Client: One glutamate stands out at this site, sitting on a helix and hydrogen-bonded to three residues of my antibody Fv. The target is a VRR-NUC domain-containing protein from Nevevirus.

Target sequence: MNEAKFQNTVLKPRIKDTFPGCIVMKNDPNIIQGIPDLTVLYQDKYALLEVKKSRTAPHQPNQDYYIEEVQNMGGYARFVYPENIEEVLADMNLWFNK

Starting Fv: VH: EVQLLESGGGLVQPGGSLRLSCAASGFIFHEYQMAWVRQAPGKGLEWVSRIGLSPKKIHYADSVKGRFTISRDNSKNTLYLQMNSLRAEDTAVYYCAGRDIQSGRVTSNARDRKFEHWGQGTLVTVSS VL: DIQMTQSPSSLSASVGDRVTITCRASQSISDYLAWYQQKPGKAPKLLIYKASTLQTGVPSRFSGSGSGTEFSLTISGLQPDDFATYYCQQGNSDLITFGQGTKVEIK

Consultant: That is the target's Glu68, held by VH Gln33 and the backbone of VH Leu53 and Ser54. Numbering runs sequentially along each chain, and residues without a VH or VL label are the target's. Every structure and outcome here is computed, with nothing measured in an assay.

Client: What does VH His30 to Gln do, in CDR-H1?

Consultant: Predicted affinity rises, making this the running best. Histidine only rests against His59. Glutamine keeps that contact and hydrogen-bonds to the backbone of Ala57 and His59, so its flexible amide seems to suit this loop.

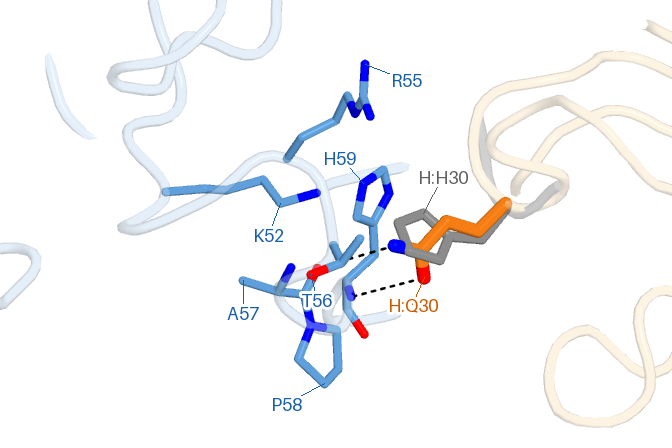
VH His30 to Gln near Ala57 and His59, with the old side chain gray, the new one orange and target residues blue. Only one of the repeated predictions is pictured each time, with dashes for its possible hydrogen bonds; the text counts only contacts that most of the models share.

Client: How about VH Leu53 to Met in CDR-H2, with Gln102 to Leu and Gly104 to Lys in CDR-H3?

Consultant: Predicted binding is much weaker, so we discard them. VH Leu53 normally lies against Asp64, Glu68 and Phe79, VH Gln102 hydrogen-bonds to Arg78 and Phe79, and VH Gly104 grazes Asp91. This variant has no reliable modelled arrangement, so the cause stays open.

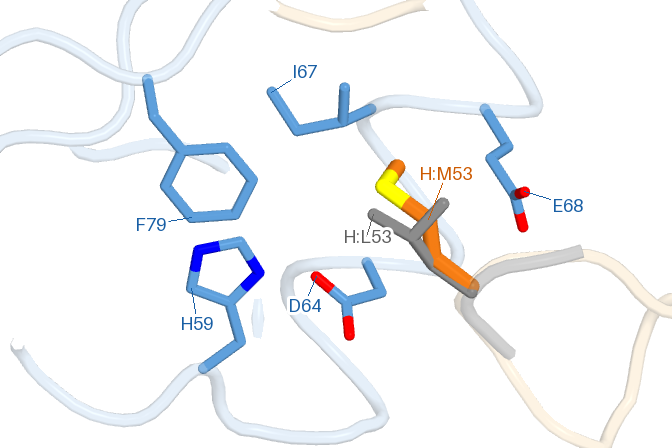
VH Leu53 to Met, shown with Asp64, Glu68 and Phe79.

Client: And VH Lys57 to His in CDR-H2, with Arg105 to Ile in CDR-H3?

Consultant: Predicted affinity rises, and both join the running best. Histidine swaps a salt bridge with Glu69 for a hydrogen bond. Isoleucine gives up the salt bridge with Glu87 and just brushes Asp91 and Leu94. These contacts don't readily explain the gain.

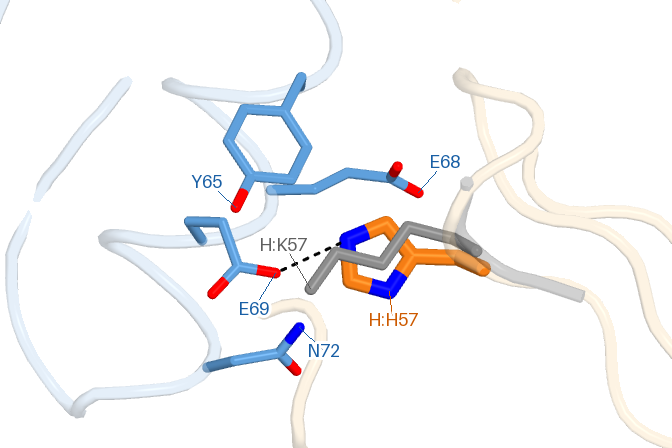
VH Lys57 to His beside Tyr65, Glu68 and Glu69.

Client: What about VH Arg99 to Gly, Ala110 to Ile and Arg113 to Lys, all in CDR-H3?

Consultant: Predicted affinity falls; none stays. Isoleucine leans on Gln71 without the backbone hydrogen bond that alanine makes. The arginines' faint contacts with Gln71 and Asn72 disappear, as does VH Gln33's bond to Glu68. No single replacement can be blamed.

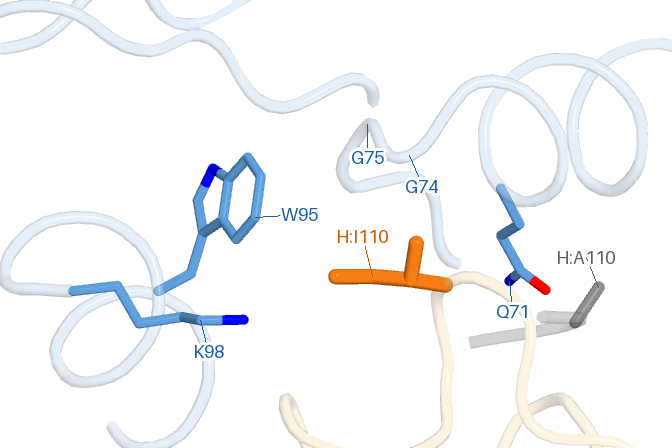
VH Ala110 to Ile near Gln71 and Gly74, with the old binder overlaid on the new pose.

Client: Suppose we make VH Gly104 to Leu alone?

Consultant: That weakens predicted binding, so glycine remains. Leucine adds only a glancing contact with Arg78, while VH Gln102 stops packing against that residue. A large side chain may disturb the loop here.

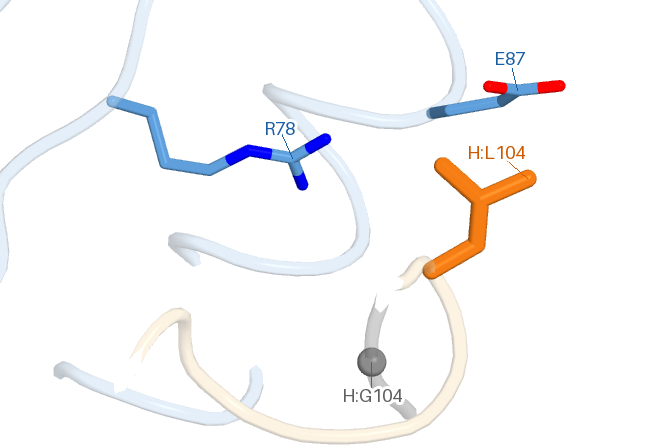
VH Gly104 to Leu near Arg78 and Glu87, with the old binder overlaid on the new pose.

Client: What happens with VH Glu31 to Asn, in CDR-H1?

Consultant: Predicted affinity drops, and we keep glutamate. It hydrogen-bonds to His59 and Tyr81 and touches Phe79, whereas asparagine scarcely reaches His59. The longer, charged side chain probably bridges those partners better.

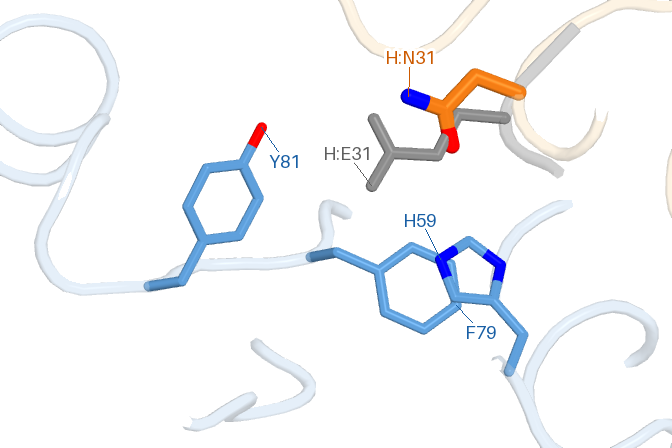
VH Glu31 to Asn, with His59, Phe79 and Tyr81.

Client: Take VH Ile28 to Leu in CDR-H1, plus Ile101 to Val and Val106 to Ala.

Consultant: Predicted binding is stronger, and all three carry forward. Leucine preserves the Arg55 contact. VH Val101 trades packing against Glu68 and Gln71 for a backbone hydrogen bond to Gln71. VH Ala106 adds Asp91 and Trp95 to its Leu94 contact, and its backbone bonds to Lys98. Smaller side chains may let CDR-H3 settle closer, though the credit can't be divided.

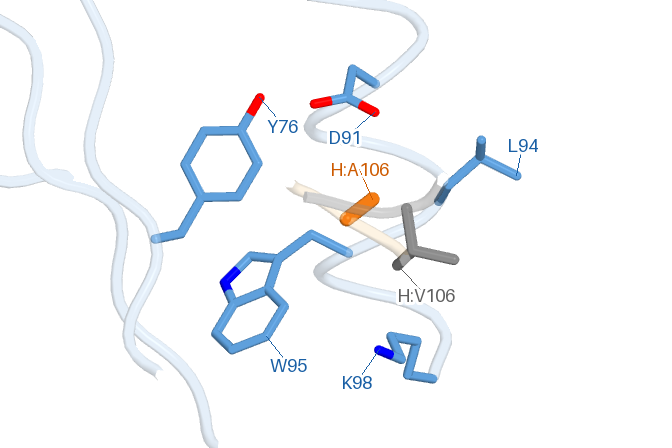
VH Val106 to Ala among Asp91, Leu94, Trp95 and Lys98.

Client: And VH Ala110 to Gly?

Consultant: Up goes predicted affinity, giving a new running best. Alanine sits against Gln71 and Asn72, while glycine hardly meets Gln71. However, VH Val101 now contacts Phe79, VH Asn109 reaches Gly74 and VH Arg111 meets Asn72. Removing the methyl group perhaps helps these residues seat.

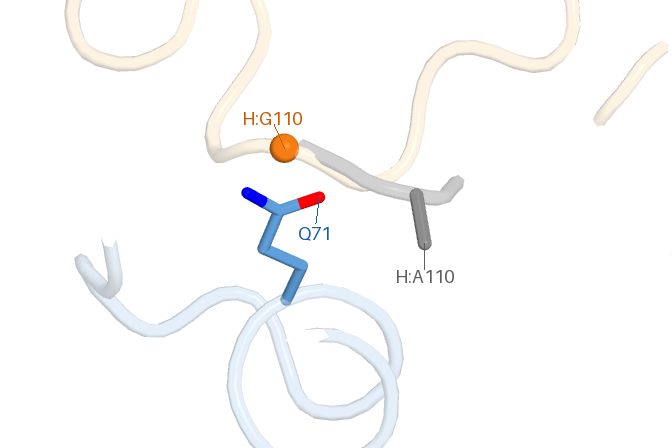
VH Ala110 to Gly beside Gln71, with the old binder overlaid on the new pose.

Client: Next door, what about VH Asn109 to Ser?

Consultant: Predicted binding strengthens, so serine enters the running best. Asparagine merely touches Gly74; serine also hydrogen-bonds to the backbone of Gly74 and Gly75. A short hydroxyl side chain seems well matched to this exposed backbone. An unfavorable approach between VL Lys50 and Lys98 also disappears.

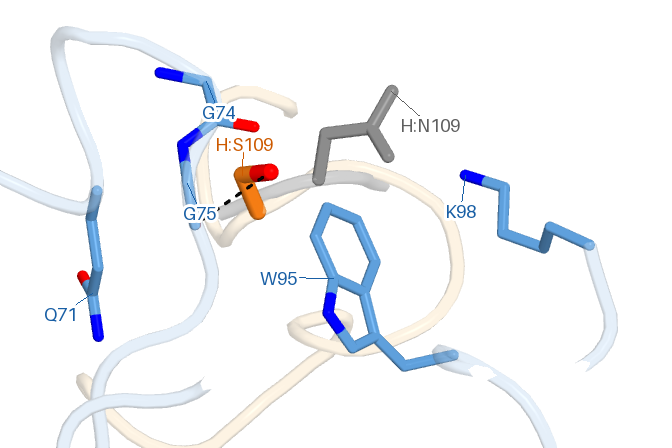
VH Asn109 to Ser beside Gly74 and Gly75.

Client: How does VH Gly52 to Ile fare, in CDR-H2?

Consultant: Predicted affinity falls sharply, so glycine stays. Isoleucine presses against Glu68, which glycine only skims, but VH His57 loses its hydrogen bond to Glu68 and VH Lys56 leaves Tyr65. The added bulk probably crowds this cluster.

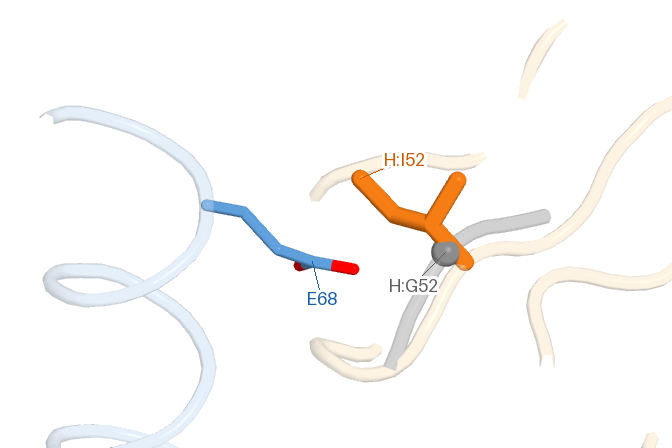
VH Gly52 to Ile next to Glu68.

Client: What of VH Gly52 to Glu, with Gly110 to Arg and Arg111 to Lys?

Consultant: Predicted binding is far weaker, and the running best stands. The new glutamate puts negative charge against Glu68, a likely penalty. VH Arg110 gains a hydrogen bond to Asn72, but VH Lys111 loses most of arginine's contact with Gln71 and Asn72. Their separate effects are unknown.

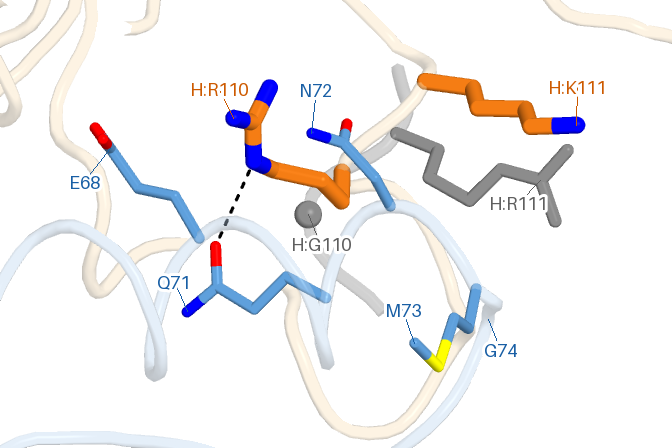
VH Gly110 to Arg and Arg111 to Lys near Gln71 and Asn72.

Client: And VH Ser109 to Leu?

Consultant: It lowers predicted affinity, so we retain serine. Leucine reaches Tyr76 and Trp95 but cannot make serine's bonds to Gly74 and Gly75, and VH Ile105 loses Gln71 and Arg78. The extra hydrophobic contact apparently doesn't compensate.

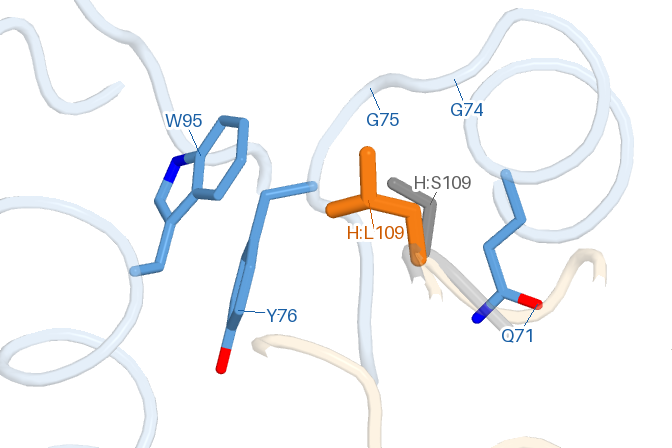
VH Ser109 to Leu among Gly74, Gly75, Tyr76 and Trp95.

Client: What does VH Gln102 to Met do?

Consultant: Predicted binding weakens greatly; glutamine stays. Methionine still lies along Arg78 and Phe79 but loses the hydrogen bonds to Arg78 and the Phe79 backbone. Since the two are similar in size, the amide is probably what matters, which also fits the earlier variant carrying leucine here.

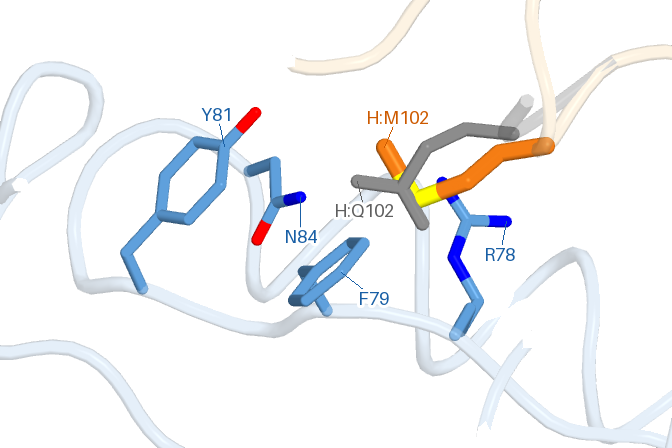
VH Gln102 to Met against Arg78 and Phe79.

Client: Consider VH Leu28 to Ile, Gln30 to Arg and Ala106 to Val together.

Consultant: Predicted affinity falls a long way, and none is kept. Isoleucine still meets Arg55, arginine bonds to the backbone of Thr56 instead of Ala57, and valine lacks alanine's Trp95 contact. VL Lys50 again nears Lys98. Any of these replacements could contribute.

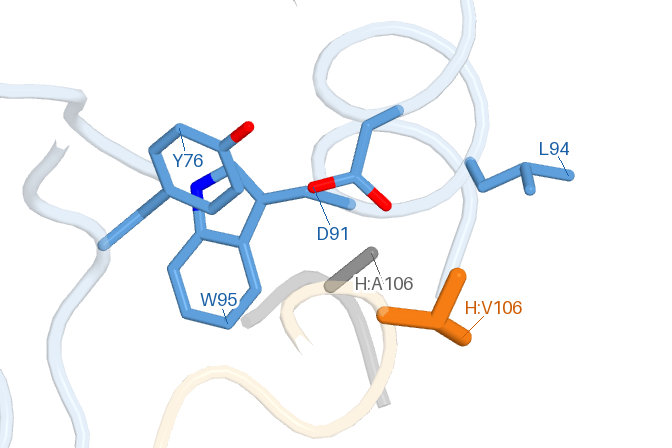
VH Ala106 to Val near Asp91, Leu94 and Trp95.

Client: How about VH Ile105 to Tyr?

Consultant: Predicted binding is weaker, so isoleucine remains. Tyrosine keeps the contacts with Gln71, Tyr76 and Arg78 and adds a bond to the Gly75 backbone. Yet VH Ser109 loses its bond to Gly74, and VH Thr107 its bond to Lys98, suggesting that the ring displaces its neighbors.

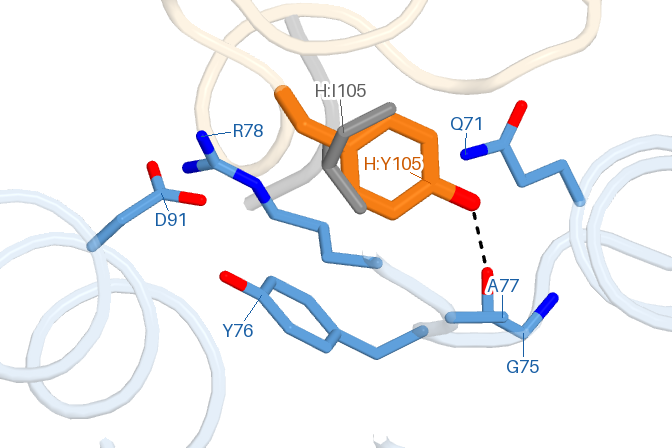
VH Ile105 to Tyr among Gln71, Gly75, Tyr76 and Arg78.

Client: And VH Val101 to Ser?

Consultant: Predicted affinity declines, and valine stays. Serine keeps the backbone bond to Gln71 but loses Phe79, while VH Glu31's bond to His59 also goes. A compact hydrophobic group likely suits that aromatic ring better.

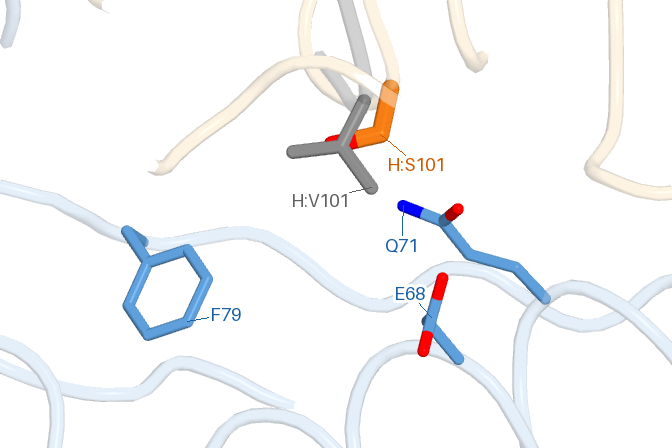
VH Val101 to Ser near Gln71 and Phe79.

Client: Which design comes out best overall?

Consultant: The one carrying VH Leu28, Gln30, His57, Val101, Ile105, Ala106, Ser109 and Gly110, with VL unchanged. Its predicted binding is far stronger than at the start, and its modelled interface is confident.

Final Fv: VH: EVQLLESGGGLVQPGGSLRLSCAASGFLFQEYQMAWVRQAPGKGLEWVSRIGLSPKHIHYADSVKGRFTISRDNSKNTLYLQMNSLRAEDTAVYYCAGRDVQSGIATSSGRDRKFEHWGQGTLVTVSS VL: DIQMTQSPSSLSASVGDRVTITCRASQSISDYLAWYQQKPGKAPKLLIYKASTLQTGVPSRFSGSGSGTEFSLTISGLQPDDFATYYCQQGNSDLITFGQGTKVEIK

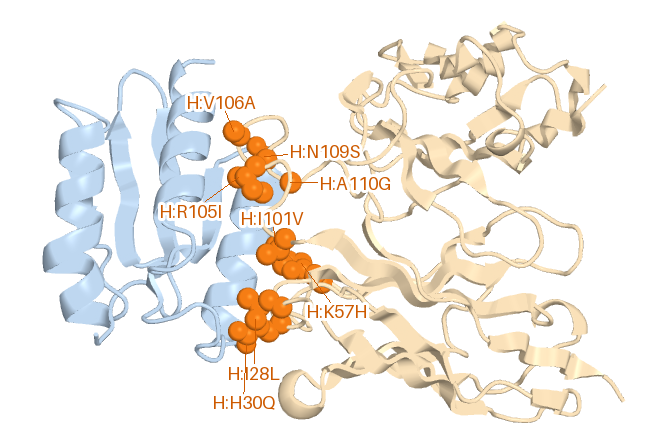
The final complex, with the target pale blue, the binder pale orange and the changed side chains as orange spheres.

Client: So what does this target want from a binder?

Consultant: The predictions favor well-placed hydrogen bonds: VH Gln30 to the Ala57 backbone, VH Glu31 to His59 and Tyr81, VH Gln102 to Arg78 and Phe79, and VH Ser109 to Gly74 and Gly75. Around Glu68, they favor a cluster of VH Gln33, Leu53, Ser54 and His57, with glycine at VH 52 leaving room.

Modest hydrophobic side chains suit VH 101 by Phe79, VH 105 by Tyr76 and, less certainly, VH 106 by Leu94 and Trp95. The predictions argue against bulk at VH 52, 104 and 110, an aromatic ring at VH 105, hydrophobic substitutes at VH 102 and 109 and, tentatively, negative charge beside Glu68.